# A nanobody against an Mce-associated membrane protein

The target is an Mce-associated membrane protein from Thermomonosporaceae: MRARLVRTSPPRSTRAPAAAIALALCAVAGCGSSGSSSSGELAPSGTFDGGDAAASPAADAPSTIPTAQLFETVLKRYREYQAAYKKAYEKNDPSELDAVAMDPLLTKITKDIEATKARGEVWRFTTTLNPRVYARSEDSTKIYIVDCVRTLVGYRYSAETGERLDGGSGGAHLFRTTLQYDSGVWKAAVSVRDKQC

The starting nanobody, numbered sequentially along its chain, is: QVQLVETGGGSVQAGDSLTLSCAASERIESFFGMGWYRQVPGKEREPVAALKPIDDRTNYADSVEGRFTISRDNAKNTMYLRMSSLKPEDTAVYYCAAPSFEDDDDTYRYWGQGTQVTVSS

The two are predicted to dock like this:
Amino acid sequence: MRARLVRTSPPRSTRAPAAAIALALCAVAGCGSSGSSSSGELAPSGTFDGGDAAASPAADAPSTIPTAQLFETVLKRYREYQAAYKKAYEKNDPSELDAVAMDPLLTKITKDIEATKARGEVWRFTTTLNPRVYARSEDSTKIYIVDCVRTLVGYRYSAETGERLDGGSGGAHLFRTTLQYDSGVWKAAVSVRDKQC
Amino acid sequence: QVQLVETGGGSVQAGDSLTLSCAASERIESFFGMGWYRQVPGKEREPVAALKPIDDRTNYADSVEGRFTISRDNAKNTMYLRMSSLKPEDTAVYYCAAPSFEDDDDTYRYWGQGTQVTVSS
Repeated sequence: MRARLVRTSPPRSTRAPAAAIALALCAVAGCGSSGSSSSGELAPSGTFDGGDAAASPAADAPSTIPTAQLFETVLKRYREYQAAYKKAYEKNDPSELDAVAMDPLLTKITKDIEATKARGEVWRFTTTLNPRVYARSEDSTKIYIVDCVRTLVGYRYSAETGERLDGGSGGAHLFRTTLQYDSGVWKAAVSVRDKQC
Repeated sequence: QVQLVETGGGSVQAGDSLTLSCAASERIESFFGMGWYRQVPGKEREPVAALKPIDDRTNYADSVEGRFTISRDNAKNTMYLRMSSLKPEDTAVYYCAAPSFEDDDDTYRYWGQGTQVTVSS
């Protein structure tokens, strides 16, 4: 069985990252505003507040910030990215994404939303998030997050008629997302959809 | 620029053990997967062993399972392949390889130069 061997996937020059992310979240499930991520996911303080001030544009270099505070801030920004991502697809409007995302991710998502809009379609989906910090770069300017994102429901609609075209309940996939420090703020720079979890 | 450097190759007798090292110029945690490949001249590179740093999950080629062990030492930025019960069939150039955290799991962007292992009967 190849699964017992070193994974020797064929070359994959054609990963559809932004489209795949959208499809994975919506292909079978996804729904509702940020409620999808926060309902039932309260960690002991799912939205702890230690990070409120840490996203300030005048914030010190990330390497000087205590680890617990840094990670709390970055996880908060990740959840803000996820909420803005969902909103952008549900509205077919990527205009607010640059506050939470940067290239190459920003361009990929923007193009996918514009293509969805050009097809006359719109997505509505609900997910449950369970992110954790996996690692950080040596200078702490990149924080690597893993998240087993469960898509509860996702539907694709005609934007013109409101007719539901397809969708249903979905599965869970591991997402690897890099948050990068950019001019005093944290933004999602890369996101890769990985295996089911 | 990310660099991977293999060491520890050499000539041994069948039945011997040998440990290969792969030193990385960046933290091992920055790679989402790492692995060893080998190549016999005139043949395609084939996978030998792989490690996922997130949970230390390992996979092995059928031909080496039970004889080879892949591991890592994050403090030294080094991945290892411990090869025991070596056979003449294991004679090859061994390469370490990795994708980054940001690469798809089947893209091996970084490769070492290779280290020769020769197993005499």

All structures and binding outcomes here are computed predictions, with no affinity measurements behind them.

## Round 1: F101Y, D103M, D104A

What happens when these CDR3 residues change together?

The binder's Phe101 rests against target Tyr134, Tyr144, Val146, Arg176 and Thr177. Its backbone and Asp103's both hydrogen-bond to Arg176, while Asp104 only grazes the target. The set is computed to be strongly unfavorable. No reliable binding position emerges, and the cause cannot be traced to one substitution.

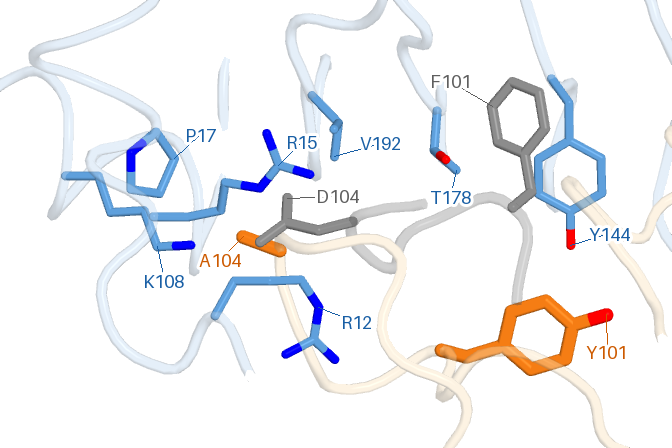
F101Y and D104A are overlaid on the earlier pose near target Tyr144, Thr178 and Val192, with old side chains gray, new ones orange and target residues blue. In every panel, a dashed line is a polar contact in that particular model; some don't hold up in repeat predictions, and the text doesn't count them.

## Round 2: A50L, D105I, T107F

How do larger hydrophobic residues fare at these sites?

Binder Ala50 in CDR2 touches target Val6. In CDR3, Asp105 lies near the similarly charged target Asp194, and Thr107 has no lasting contact. The computed outcome is very unfavorable, with no dependable pose. Added bulk may outweigh any relief of charge repulsion.

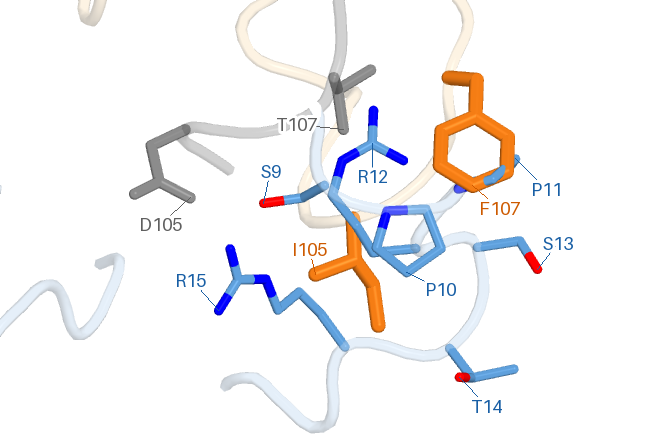
D105I and T107F are overlaid on the earlier pose near target Ser9 through Arg15.

## Round 3: D106E

Does the length of this acidic side chain matter?

Asp106 in CDR3 touches target Ser9 and forms a salt bridge with Arg12. Lengthening it is computed to be neutral. Glu106 holds neither contact, which suggests that they contribute little.

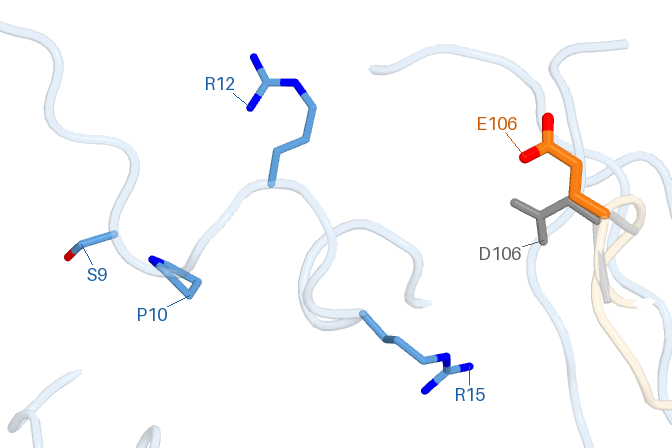
D106E is shown with target Ser9, Pro10, Arg12 and Arg15.

## Round 4: R57F

What comes of trading a positive charge for a ring?

Arg57 in CDR2 sits near another positive residue, target Lys195. Predicted binding is essentially unchanged. Phe57 finds no stable partner, and binder Lys52 gains a salt bridge to target Asp194. This apparently better charge arrangement brings no net benefit, so the starting design remains the baseline.

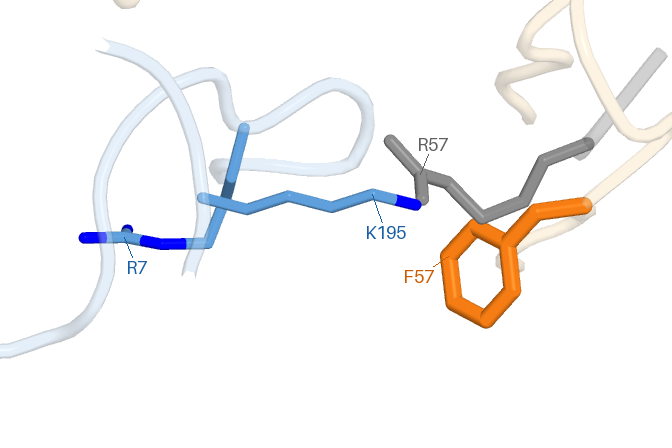
R57F is shown with target Arg7 and Lys195.

## Round 5: F101W, D103E, D104P

How does CDR3 respond to a bigger ring, a longer acid and a proline?

Binder Phe101 lies across the target strands around Tyr144 and Arg176, Asp103 bonds to Arg176 through its backbone, and Asp104 is peripheral. This combination is computed to be unfavorable and yields no trustworthy pose. Tryptophan may be too large, or proline may constrain the loop.

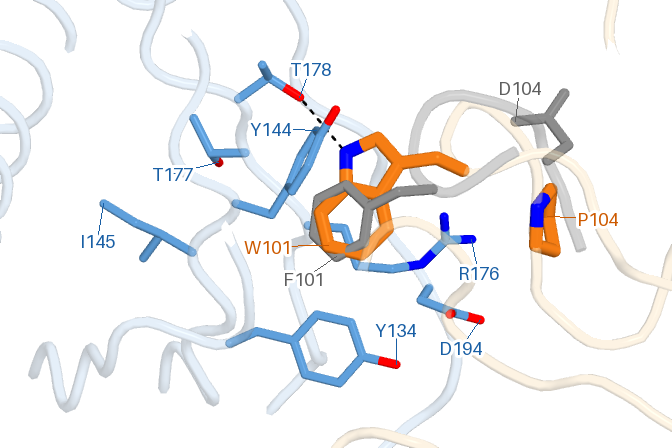
F101W and D104P are shown with target Tyr134, Tyr144, Arg176 and Thr178.

## Round 6: R57S, D104Y, T107I

What do these substitutions at the interface's edge do?

Binder Arg57 neighbors target Lys195, Asp104 brushes Arg12, Arg176 and Val192, and Thr107 has no regular partner. The computed effect is neutral. In a shifted pose, Tyr104 hydrogen-bonds to target Lys108 and leans on Val192, while Ser57 and Ile107 stay unengaged. Extra contacts need not improve a design.

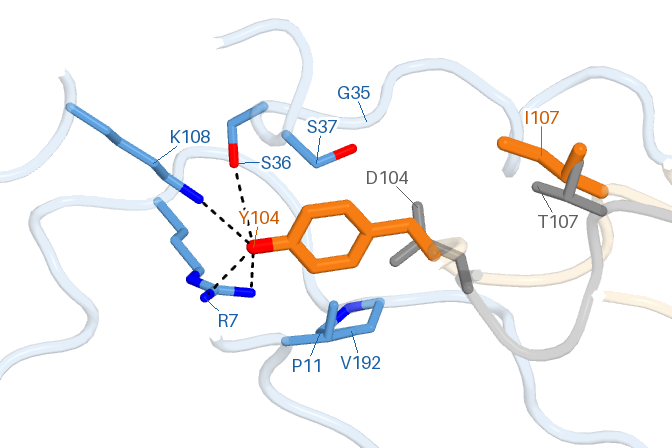
D104Y and T107I are shown near target Lys108 and Val192, with the old binder overlaid on the new pose.

## Round 7: A50S

What does a hydroxyl do at position 50?

Ala50 in CDR2 lies against target Val6. Serine makes no appreciable computed difference. That contact fades as the pose moves, and binder Phe32 picks up target Leu174. The Val6 contact looks dispensable, and the baseline stands.

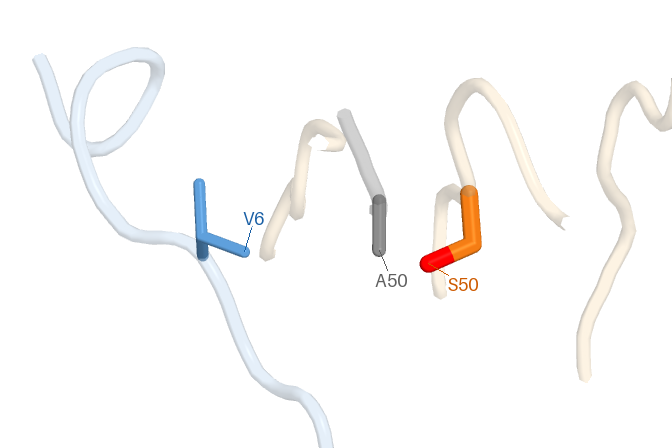
A50S is shown with target Val6.

## Round 8: F32E

What if an acid replaces a ring beside an arginine?

Phe32 in CDR1 presses against target Arg176. Glutamate is computed to be strongly unfavorable, leaving no credible pose. Because this substitution stands alone, it points directly to position 32. The ring probably covers the arginine's flat face and aliphatic stem in a way that an opposite charge cannot replace.

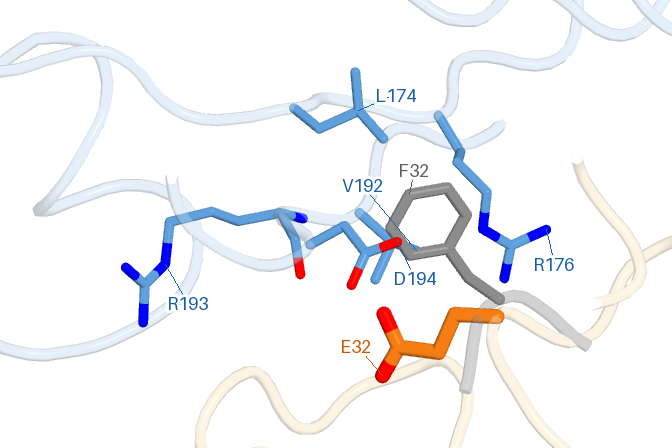
F32E is shown with target Leu174, Arg176, Val192 and Asp194.

## Round 9: P53L

What follows from replacing a CDR2 proline?

Binder Pro53 only skims target Tyr134. The substitution is computed to be favorable, and Leu53 enters the baseline. The pose shifts, but leucine touches Tyr134 just as lightly, so its own contacts do not explain the gain. Removing proline may let the loop settle differently.

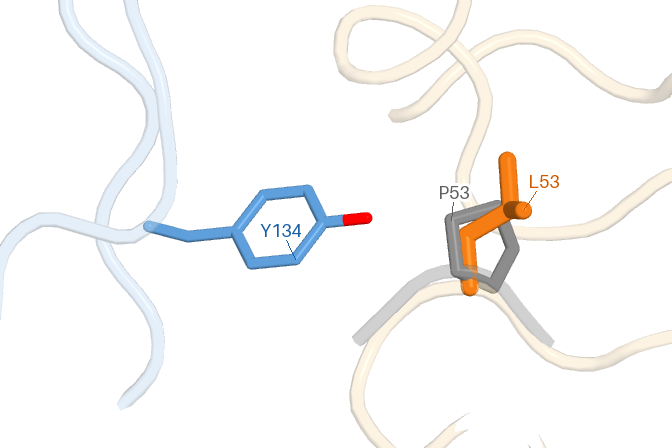
P53L is shown with target Tyr134.

## Round 10: F32Y, F101Y, D103N

How do hydroxyls on both rings fare alongside an amide at 103?

Binder Phe32 now touches target Tyr134, Leu174 and Arg176. Phe101 shares Tyr134 and Arg176, and Asp103 keeps its backbone bond to Arg176. The prediction is sharply unfavorable, without a reliable pose. Burying polar groups in this cluster may be costly, though no substitution is isolated.

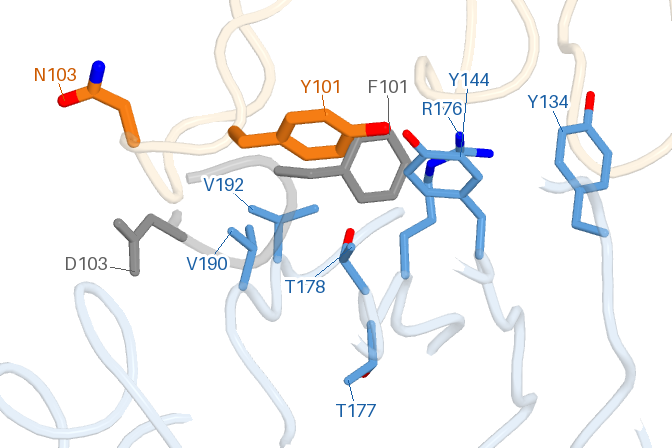
F101Y and D103N are shown with target Tyr134, Tyr144, Arg176 and Thr178.

## Round 11: E29D, P99F, T107V

What happens when residues with little contact change?

Glu29 in CDR1 grazes target Tyr134 and Ala135, while Pro99 and Thr107 in CDR3 make no sustained contact. Together the substitutions are computed to be very unfavorable, and the binder finds no convincing position. The old contacts offer no explanation, although altered loop shape is a possibility.

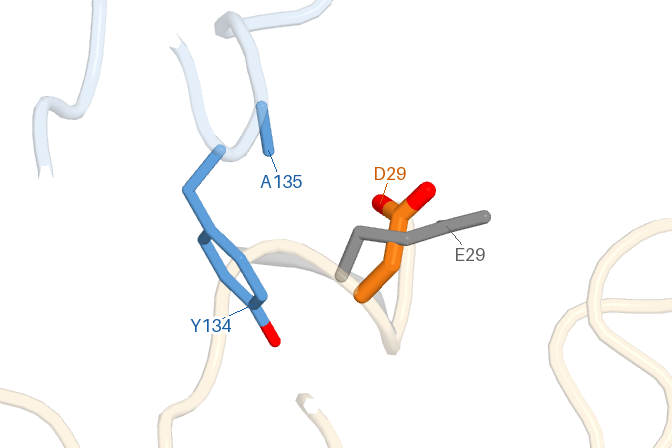
E29D is overlaid on the earlier pose beside target Tyr134 and Ala135.

## Round 12: L53F, D103E, D106K

What do a ring, a longer acid and a charge reversal add up to?

Binder Leu53 skims target Tyr134, Asp103 bonds to Arg176, and Asp106 now touches Arg2. The result is computed to be neutral, so the baseline stays. Phe53 remains marginal, Lys106 has no partner, and binder Asp105 loses a salt bridge to target Arg176. Glu103 preserves its bond, as expected for one made by the backbone.

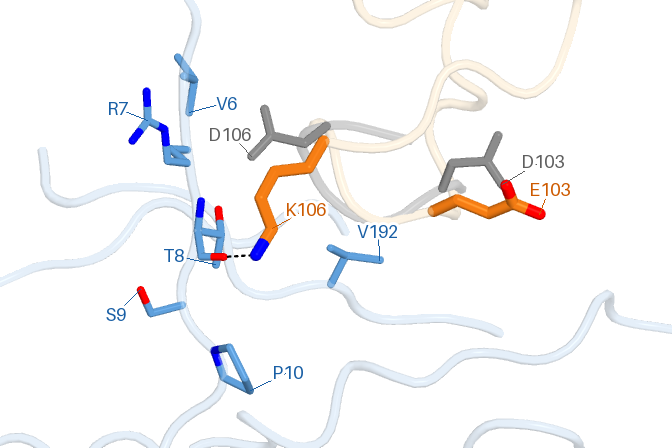
D103E and D106K are shown near target Val6 through Pro10 and Val192, with the old binder overlaid on the new pose.

## Round 13: S30V, G33R, D56G

What comes of changing CDR1 and CDR2 together?

Binder Ser30 lightly touches target Arg136 and Tyr144; Gly33 and Asp56 have no persistent partners. This set is computed to be favorable, and all three substitutions join the baseline.

Val30 settles against target Tyr144, a suitable surface for a nonpolar side chain, while Arg33 and Gly56 stay unengaged. As the pose shifts, binder Lys52 pairs with target Asp194, and Ile54 gains Leu174 and a backbone bond to Arg132. Binder Arg27 loses target Glu138, and Phe32 loses Tyr134. The benefit may come from this wider rearrangement.

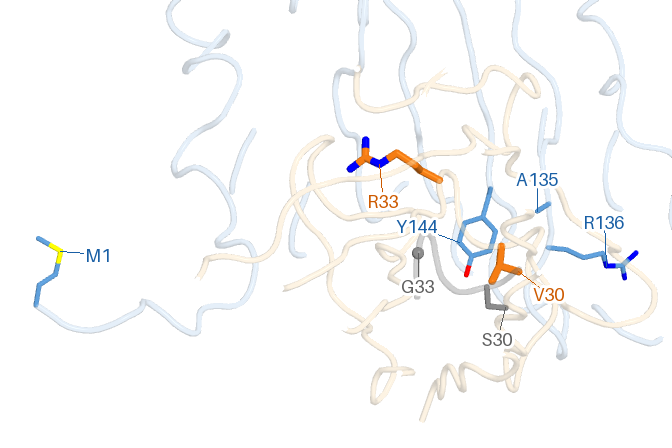
S30V and G33R are shown with target Ala135, Arg136 and Tyr144.

## Round 14: E29D, I54L, E102D

How much do conservative substitutions matter here?

Binder Glu29 makes a backbone bond to target Tyr134. Ile54 bonds to Arg132 and touches Tyr134, Val146, Leu174 and Arg176. Glu102 forms a salt bridge with Lys142, hydrogen-bonds to Thr178 and touches Val190. The computed outcome is strongly unfavorable.

Asp29 keeps its bond, but Leu54 retains only Tyr134. Asp102 still reaches Thr178 and Val190 but loses Lys142, and binder Lys52 parts from target Asp194. Branching at 54 and reach at 102 may both matter.

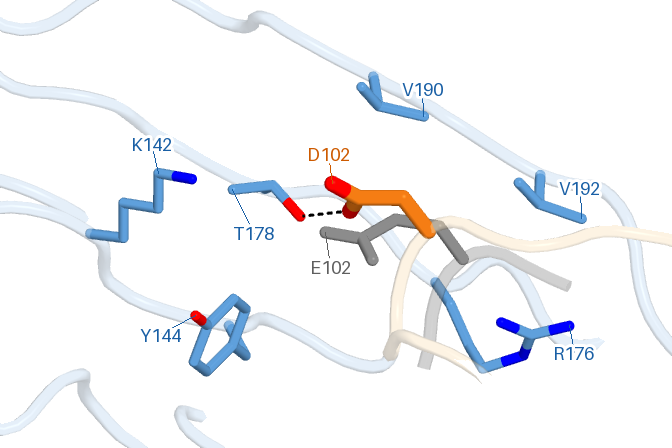
E102D is shown with target Lys142, Tyr144, Thr178 and Val190.

## Round 15: I28N, P99L, S100G

What follows from loosening CDR3 and making CDR1 more polar?

Binder Ile28 and Pro99 lack regular contacts, and Ser100 only brushes target Arg176. The combination is computed to be strongly favorable and becomes the baseline.

Gly100 makes a backbone hydrogen bond to target Arg176, Leu99 grazes that residue, and Asn28 meets Glu138. In the shifted pose, binder Val30 and Phe32 both gain target Tyr134. Not everything improves: binder Arg33 nears the like-charged Arg176, Ile54 leaves it, and the Glu29 bond and Lys52 salt bridge disappear. A freer backbone may fit around Arg176 better, but the credit belongs to the whole set.

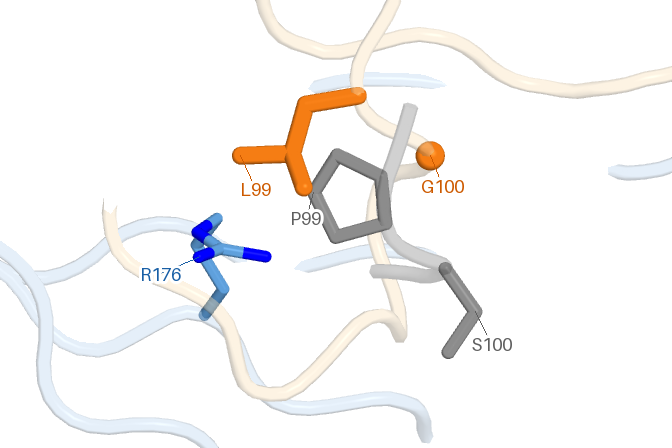
S100G and P99L are shown with target Arg176.

## Round 16: V30P, L53Y, D104T

How do new shapes around Tyr134 and Val192 fare?

Binder Val30 touches target Tyr134 and Tyr144, Leu53 skims Tyr134, and Asp104 rests on Val192. These substitutions are computed to be unfavorable. The pose moves: Pro30 adds target Ala135, Tyr53 sits closer against Tyr134, and Asn28 gains a backbone bond to Tyr144. However, Thr104 loosens from Val192 and binder Glu102 leaves Tyr144. Weaker CDR3 packing may outweigh the gains.

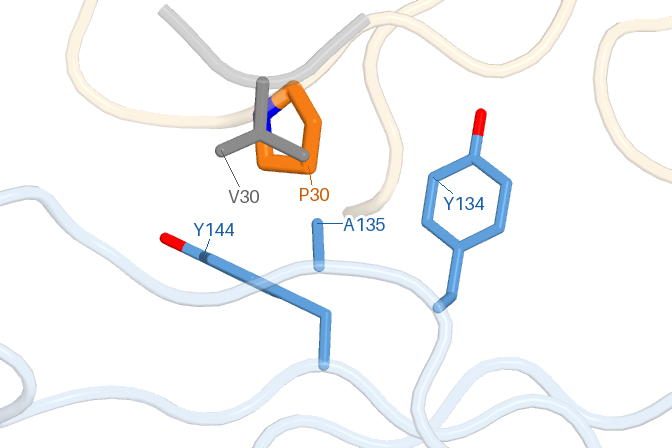
V30P is shown with target Tyr134, Ala135 and Tyr144.

## Round 17: L53W, F101Y, D106Y

What do larger aromatic residues do at these positions?

Binder Leu53 is marginal and Asp106 unengaged, while Phe101 touches target Tyr134, Tyr144, Ile145, Val146, Arg176 and Thr177. The computed result is very unfavorable.

Tyr101 hydrogen-bonds to the target's Ile145 backbone but no longer nestles against Ile145 or Thr177. Trp53 meets Tyr134, and Tyr106 grazes Pro10. With the pose displaced, binder Ile54 trades target Leu174 for Arg132, and Glu102 loses Tyr144. The new bond may come at the expense of a close fit.

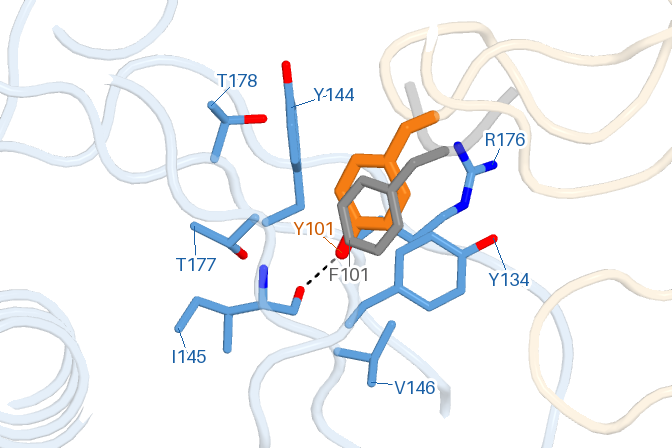
F101Y is shown with target Tyr134, Tyr144, Ile145, Val146, Arg176 and Thr177.

## What this target wants from a binder

The best design comes from round 15 and carries I28N, S30V, G33R, P53L, D56G, P99L and S100G. Its interface is confidently modelled, and its predicted binding is far more favorable than the starting design's.

Its sequence is: QVQLVETGGGSVQAGDSLTLSCAASERNEVFFRMGWYRQVPGKEREPVAALKLIDGRTNYADSVEGRFTISRDNAKNTMYLRMSSLKPEDTAVYYCAALGFEDDDDTYRYWGQGTQVTVSS

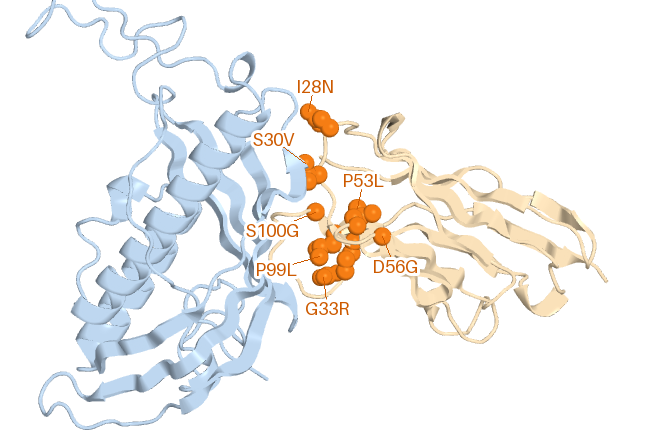
The whole final complex shows the target in pale blue, the binder in pale orange and side chains that differ from the start as orange spheres.

The predictions favor nonpolar coverage of the target strands bearing Tyr134, Tyr144, Val146, Leu174 and Arg176. Binder Phe101 and Phe32 carry that patch, flanked by the branched Val30 and Ile54. Every variant that changes either phenylalanine fares worse, although only F32E is tested alone.

They also favor a loop that offers its backbone to target Arg176, as binder Gly100, Phe101 and Asp103 do, while the backbone of Phe31 bonds to Tyr134. Binder Glu102 supplies a long polar side chain reaching target Tyr144, Thr178 and Val190. At the rim, binder Asp104 touches target Val192, Asn28 meets Glu138, and Arg33 pairs with Asp194 despite nearby positive charges. Leucine is favored over proline at binder position 53.

The modelled results argue against an acid at binder position 32 and, less directly, against enlarging Phe101, reshaping Ile54 or shortening Glu102. They show little reward for tuning positions 57 and 106 or for keeping contacts with the target's N-terminal stretch.